# Designing a Minibinder Against uS8

The most distinctive feature of this site is a leucine held out on a loop between two glycines, with a lysine and an arginine just before it. It belongs to the target, the small ribosomal subunit protein uS8 from Gammaproteobacteria, which binds ribosomal RNA. The binder is a 64-residue minibinder. Structures and outcomes alike were computed, with each predicted complex judged at its interface; nothing was measured.

Target sequence: MTDPIADLLTRIRNALMRKKESVNAPYSKLKHELTKLLVKEGYLASVKKVKKDFDELEITLKYFNDQPVIKELVRESKPGLRQYISYKDIKPHKRGLGIKVLTTSKGLMTDRQAIKSEMGGEIICRVF

Starting binder sequence: QSILDRIYEFADENPEAGQTFLALARFLLIRAEEEGDDDDEAFERELEELFDAFLEQYEEEQQQ

The two are predicted to dock like this:
């Protein structure tokens, strides 16, 4: 089973481990929305869609004191099973300083946004 | 109002400065975890002190 989000996260983790300035991934709308959310939350420096032989995302990584800003990037999934979680059941990540990213009927949002909007969804990843 | 609510409300109104402070806050938590410090109240006090100092400097820069 192919997991394009897991592939994206693995590319980012590997590039951070190698201290690269940027990493590319195959374009999709979902990947673009996820990386834009991570830019807004301060985990990535920027993201843009680029056209080469195929559409790609060019993701500029972010470092502080020569260390990746992202310390944890985990795919949250259950193979073969979609699980809805109510906003009331979402537990904070890293005392609220990390994030969980949810897919909801209104799109991707952070756990804080989901709780504020009283919206449940599926947690697709967590970041710190 | 919790310190986290204060920080995130600031970040909603001041995205660039808010992201800068959140990076500092996350670094503080990493250091606390590396030192084995599990005192939540002490961490929140330190975080609030850091945020108050950050705000004072930020507001001073905005008045120039």

The leucine is the target's Leu97, flanked by Gly96 and Gly98 and preceded by Lys94 and Arg95. Around it lie Glu41, Gly42, Tyr43, Lys71, Arg112 and Phe128. The binder's Leu4 and Tyr8 (helix 1), Ala25, Arg26, Leu29, Ile30 and Glu33 (helix 2), and Asp40 and Phe43 (helix 3) faced this surface. Each candidate below was compared with the incumbent, the best design so far.

## 1. Q19Y

Gln19, on the binder's helix 2, rested against the target's Gly42. The edit replaced it with a larger, aromatic tyrosine. The candidate was expected to be a weaker binder, so the incumbent stayed. Tyr19 touched both Glu41 and Gly42, but the extra contact did not help; its bulk may have suited this spot poorly.

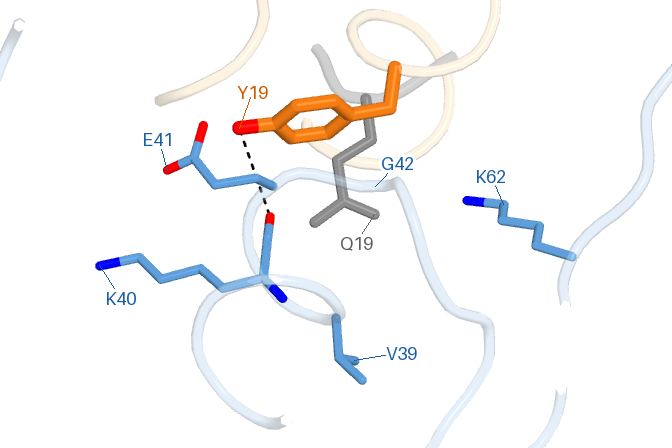
Q19Y, with the old side chain in gray, the new one in orange and the target's Val39, Lys40, Glu41, Gly42 and Lys62 in blue. Each close-up shows one of several predicted models, with close polar atoms joined by dashes; a bond that most other predictions lack is treated as absent in the text.

## 2. D40E

Asp40, on helix 3 of the binder, formed a salt bridge with the target's Arg95. The edit kept the negative charge and lengthened the side chain. Predicted binding was about the same, and the incumbent was kept. Glu40 still touched Arg95 but without the salt bridge, and the binder's Phe43 lost its own contact with Arg95. The salt bridge probably contributed little.

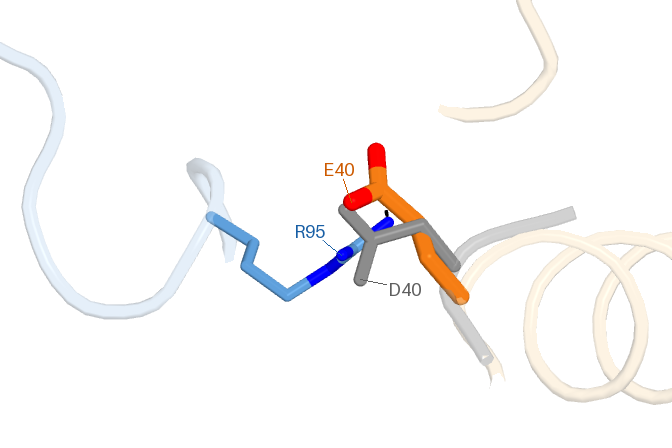
D40E beside the target's Arg95.

## 3. L29W

Leu29, in the middle of helix 2, was in contact with four target residues: Lys94, Arg95, Leu97 and Phe128. Tryptophan kept the position hydrophobic but made it much larger. This was a far poorer predicted binder and was dropped. Trp29 reached the same four residues, so the contacts do not explain the loss; the ring system may simply have been too big.

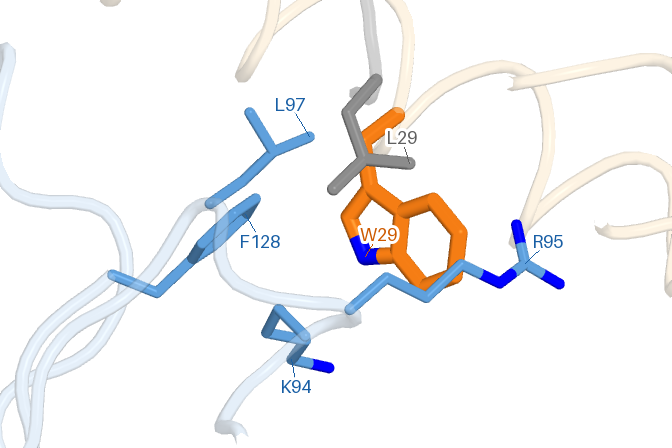
L29W among the target's Lys94, Arg95, Leu97 and Phe128.

## 4. L29K

The same leucine was next exchanged for lysine, long and positively charged. The candidate was expected to be a weaker binder, and the incumbent held. Lys29 kept Leu97 and Phe128 but lost Lys94 and Arg95. Nearby, the binder's Glu44 gained a salt bridge with Arg95, while Ala25 and Phe43 each lost a contact. A positive charge was likely unwelcome near two others.

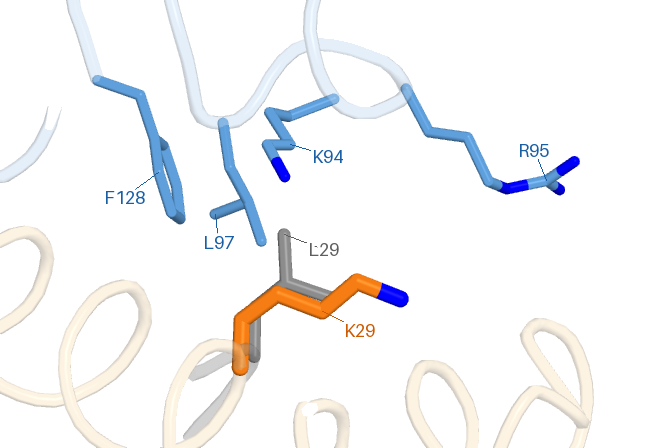
L29K among the target's Lys94, Arg95, Leu97 and Phe128.

## 5. Y8W and L29I

Two edits came together. Tyr8, on helix 1, hydrogen-bonded through its side chain to the backbone of the target's Gly96 and lay against Arg112; it became tryptophan. Leu29, with its four contacts, became isoleucine. The pair made a much poorer predicted binder and was not adopted. Trp8 kept the hydrogen bond and added Leu97 and Ile99, while Ile29 lost Arg95. The binder's Arg26 also lost its hold on Tyr43, which may have mattered, but the two edits cannot be separated.

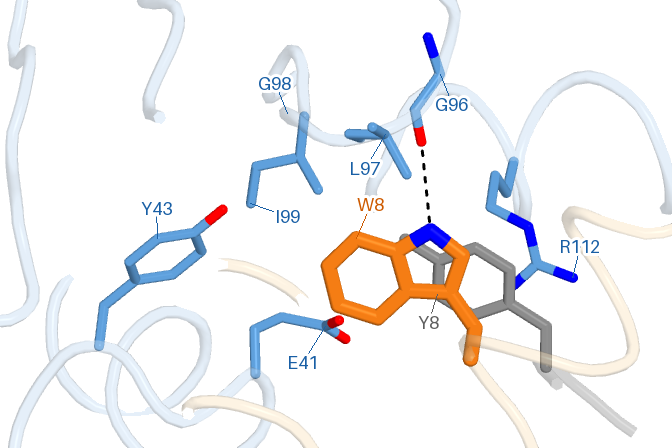
Y8W, with the target's Glu41, Tyr43, Gly96, Leu97, Gly98, Ile99 and Arg112.

## 6. E33I

Glu33, toward the end of helix 2, formed a salt bridge with the target's Lys94. Isoleucine removed the charge. The result was a poorer predicted binder, leaving the incumbent in place. Ile33 found no lasting contact with the target, and losing the negative charge opposite Lys94 is the likely reason.

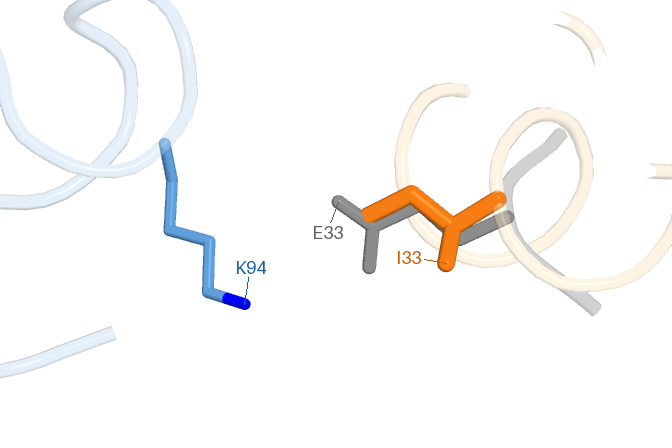
E33I beside the target's Lys94.

## 7. L4E and L29F

Leu4, near the start of helix 1, sat against the target's Gly96 and Leu97; it became glutamate. In the same candidate Leu29 became phenylalanine. It was expected to be a far weaker binder, and neither edit was kept. Glu4 made only slight contact with Arg95 and Leu97, whereas Phe29 retained all four of the leucine's partners. Placing a charge against the hydrophobic Leu97 was probably costly, though Phe29 may share the blame.

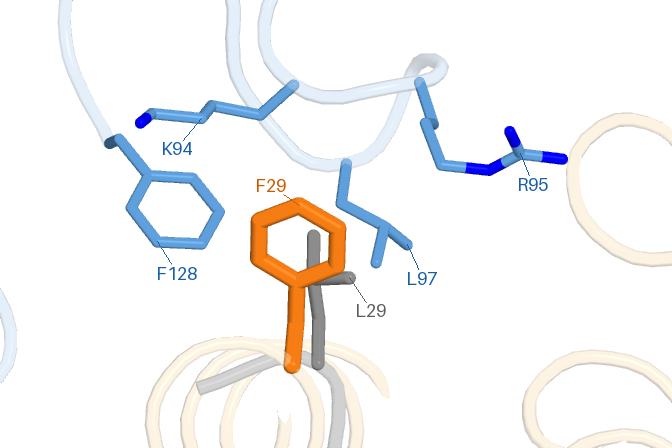
L29F among the target's Lys94, Arg95, Leu97 and Phe128.

## 8. L29R and D39K

Here Leu29 became arginine, and Asp39, a loop residue in slight contact with the target's Arg95, became lysine. Both edits added positive charge. The candidate was a poorer predicted binder and was set aside. Arg29 held on to Leu97 and Phe128 but lost Lys94 and Arg95, and Lys39 had no lasting contact. Repulsion from the target's basic residues is a plausible cause, with the share of each edit unknown.

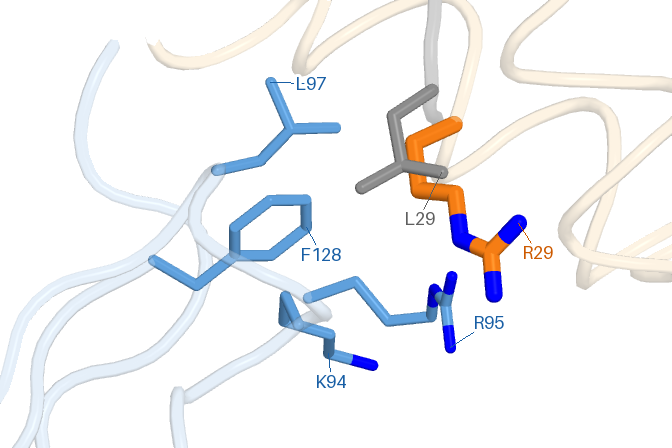
L29R among the target's Lys94, Arg95, Leu97 and Phe128.

## 9. R26L

Arg26, on helix 2, was the binder's busiest polar residue. It hydrogen-bonded to the target's Tyr43 and to the backbone of Leu97, and lay against Tyr43 and Phe128. Leucine could offer only hydrophobic contact. Predicted binding fell sharply, and the incumbent remained. The model could not place this candidate reliably on the target, so no new contacts can be read. Leucine cannot make the arginine's hydrogen bonds, which probably mattered.

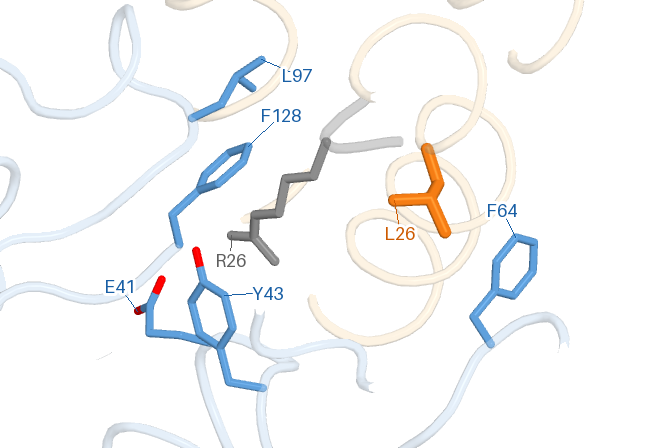
R26L, with the variant laid onto the earlier design's pose, near the target's Glu41, Tyr43, Phe64, Leu97 and Phe128.

## 10. D40S

Asp40, with its salt bridge to the target's Arg95, was now replaced by serine, small and uncharged but still polar. The candidate was expected to bind about as well as the incumbent, which was retained. Ser40 hydrogen-bonded to Arg95, and Phe43 again lost its contact there. A full charge at this position seems to have been dispensable.

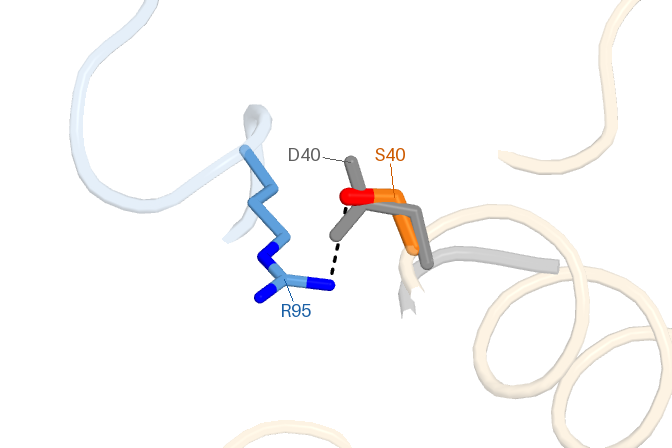
D40S beside the target's Arg95.

## 11. R26Y

Arg26 was edited again, this time to tyrosine, which is aromatic and can still hydrogen-bond. The arginine's links to the target's Tyr43, Leu97 and Phe128 were all at stake. This was a far poorer predicted binder and went no further. Once more the binding pose was unreliable, so the contacts are silent on the cause. Tyrosine lacks arginine's positive charge and long, flexible reach, either of which may have been needed.

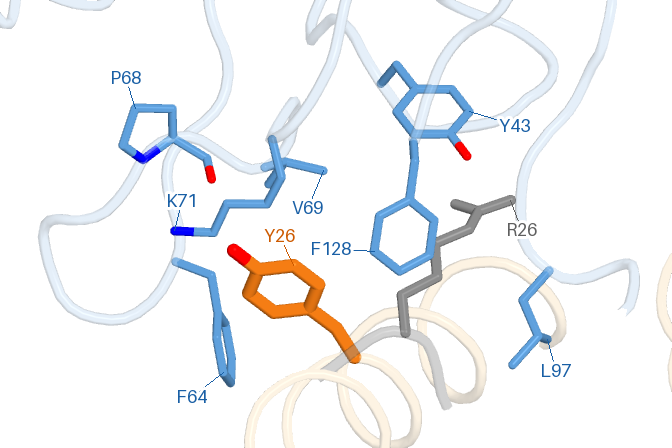
R26Y, with the variant laid onto the earlier design's pose, near the target's Tyr43, Phe64, Pro68, Val69, Lys71, Leu97 and Phe128.

## 12. L29I and I30L

Two neighbors on helix 2 exchanged identities. Leu29 touched the target's Lys94, Arg95, Leu97 and Phe128; Ile30 touched Lys71 and Phe128. The swap was expected to give a much weaker binder, so the incumbent stood. Both new residues kept every one of those partners, and Glu33 gained contact with Lys94. The contacts therefore do not explain the drop; side-chain shape may, but neither edit can be singled out.

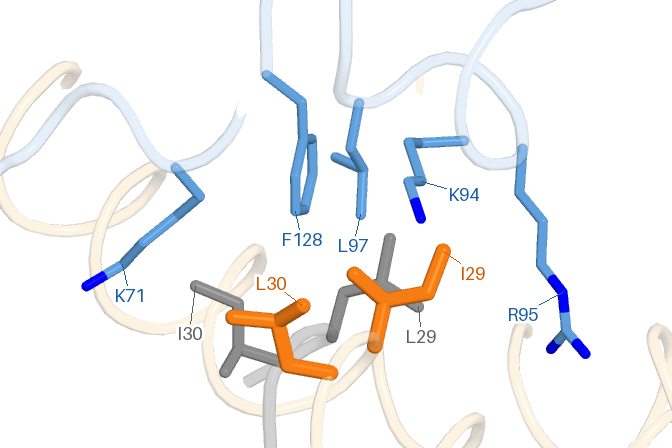
L29I and I30L, with the target's Lys71, Lys94, Arg95, Leu97 and Phe128.

## 13. D40A

Alanine took away both the charge and the polarity of Asp40, and with them any chance of a salt bridge to the target's Arg95. Even so, predicted binding hardly changed, and the incumbent was kept. Ala40 only grazed Arg95, and Phe43 lost its contact with that residue. The polar link at this position apparently added little.

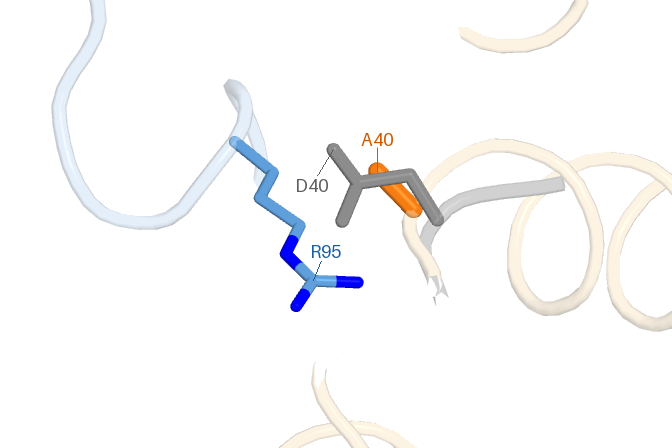
D40A beside the target's Arg95.

## 14. Y8K

Tyr8 hydrogen-bonded to the backbone of the target's Gly96 and lay against Arg112. Lysine replaced its ring with a flexible, charged chain. The candidate was a far poorer predicted binder and was rejected. Lys8 formed a salt bridge with Glu41 but lost both earlier partners. The new charge pair evidently did not make up for the missing aromatic ring.

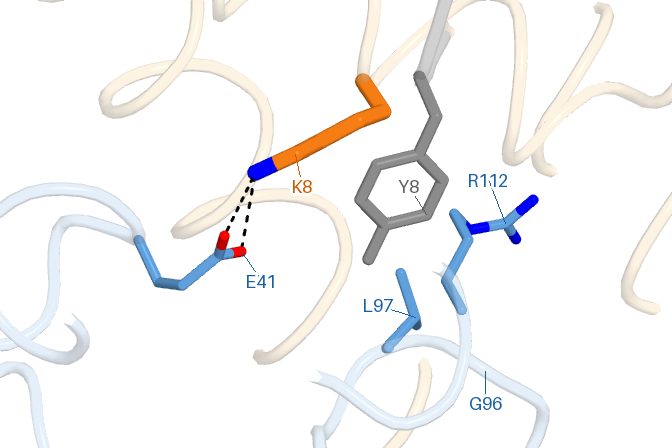
Y8K, with the target's Glu41, Gly96, Leu97 and Arg112.

## 15. A11K and F27N

Neither of these binder residues had a lasting contact with the target. Ala11, on helix 1, became lysine, and Phe27, on helix 2, became asparagine. Together they gave a better predicted binder, which became the new incumbent. Lys11 formed a salt bridge with Glu41 and hydrogen-bonded to the backbone of Lys40. Asn27 only brushed Phe64 and Lys71, while Ala23 came to rest against Phe64. The new charge pair is a likely contributor, but the edits were not separated.

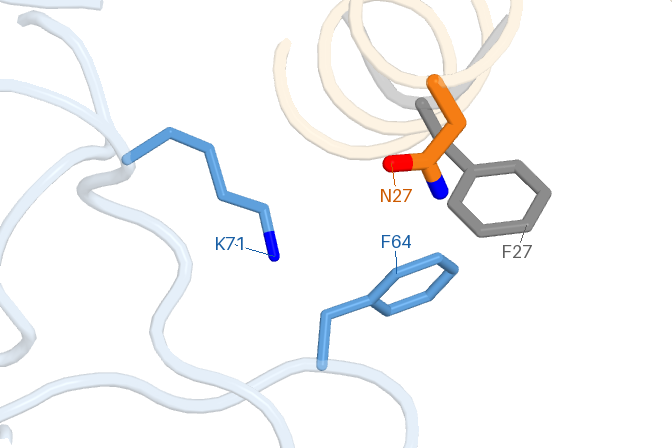
F27N, with the target's Phe64 and Lys71.

## 16. Q19N

In the new incumbent, Gln19 hydrogen-bonded to the target's Lys62 and to the backbone of Lys40, and rested against Gly42. Asparagine is the same kind of side chain, one carbon shorter. The edit made a better predicted binder and was carried forward. Asn19 kept the Lys40 and Gly42 contacts but lost Lys62, so the contacts alone do not explain the gain. The smaller side chain may have fitted better.

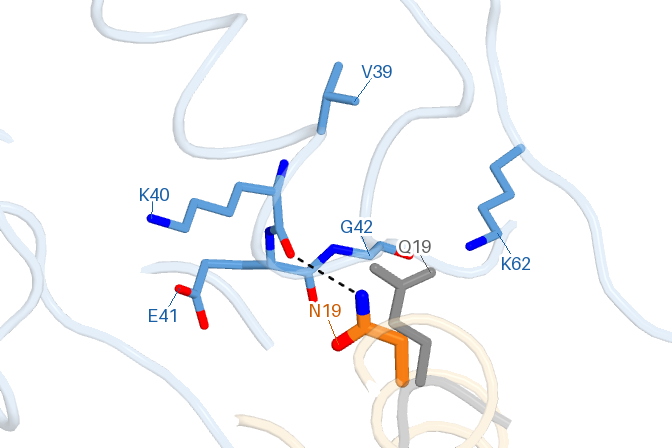
Q19N, with the target's Val39, Lys40, Glu41, Gly42 and Lys62.

## 17. Y8F

Phenylalanine kept the ring of Tyr8 but removed the hydroxyl, and with it the hydrogen bond to the backbone of the target's Gly96. The candidate was expected to bind about as well, and the incumbent was not replaced. Phe8 still lay against Arg112, which suggests that the ring mattered more than the hydrogen bond.

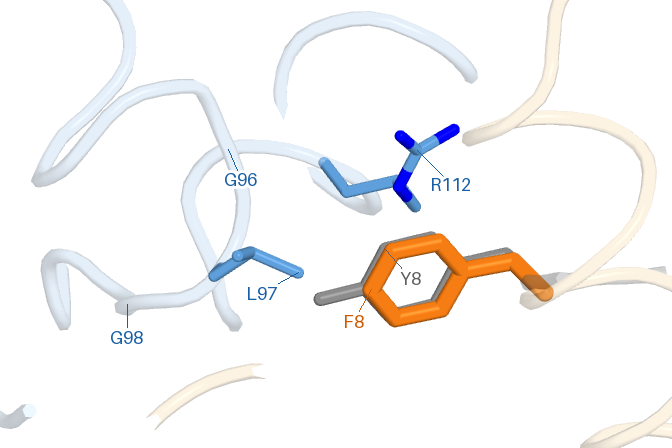
Y8F, with the target's Gly96, Leu97, Gly98 and Arg112.

## 18. Y8F and K11I

Y8F returned, now alongside a change of Lys11, whose salt bridge with the target's Glu41 was exchanged for an uncharged isoleucine. The pair was a far poorer predicted binder, and the incumbent survived. Ile11 had no lasting contact, Leu4 lost Leu97, and Asn19 lost its hydrogen bond to Lys40. Since Y8F alone had changed little, most of the loss appeared once Lys11 was gone, probably with its charge.

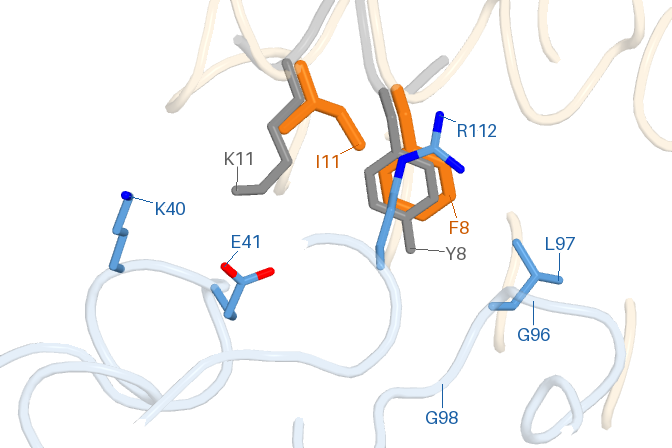
Y8F and K11I, with the target's Lys40, Glu41, Gly96, Leu97, Gly98 and Arg112.

## The final design

The best design overall carried A11K, F27N and Q19N, and was a far better predicted binder than the starting design.

Final binder sequence: QSILDRIYEFKDENPEAGNTFLALARNLLIRAEEEGDDDDEAFERELEELFDAFLEQYEEEQQQ

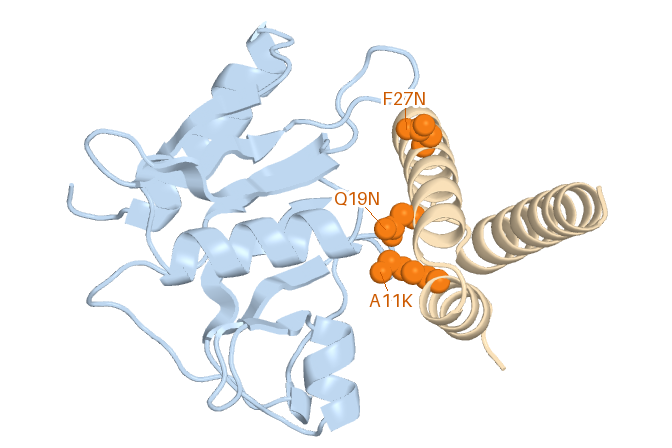
The whole final complex, with the target in pale blue, the binder in pale orange and the side chains that differ from the start as orange spheres.

## What this target wants from a binder

The predictions favored a hydrophobic center with well-placed charges around it. Leucine was best at position 29, against the target's Leu97 and Phe128: lysine and tryptophan were worse alone, and isoleucine, phenylalanine and arginine were worse in company. Leu4 and Ile30 probably also belong to this center, though each was edited only alongside position 29.

Position 26 called for arginine, since both leucine and tyrosine were far worse. Position 8 favored an aromatic ring of modest size; its hydroxyl was optional, lysine failed, and tryptophan was tried only with a second edit. Glutamate at 33 suited Lys94, and lysine at 11 suited Glu41. At position 19, near Gly42, a short polar asparagine was preferred to glutamine, and tyrosine did worse than glutamine. Position 40 was tolerant, so its salt bridge with Arg95 is not one to rely on. The benefit of F27N remains unproven by itself.

The predictions advise against adding positive charge near Lys94 and Arg95, forcing bulk in at position 29, or judging an edit by its contacts alone, because several candidates kept their contacts and still fared much worse.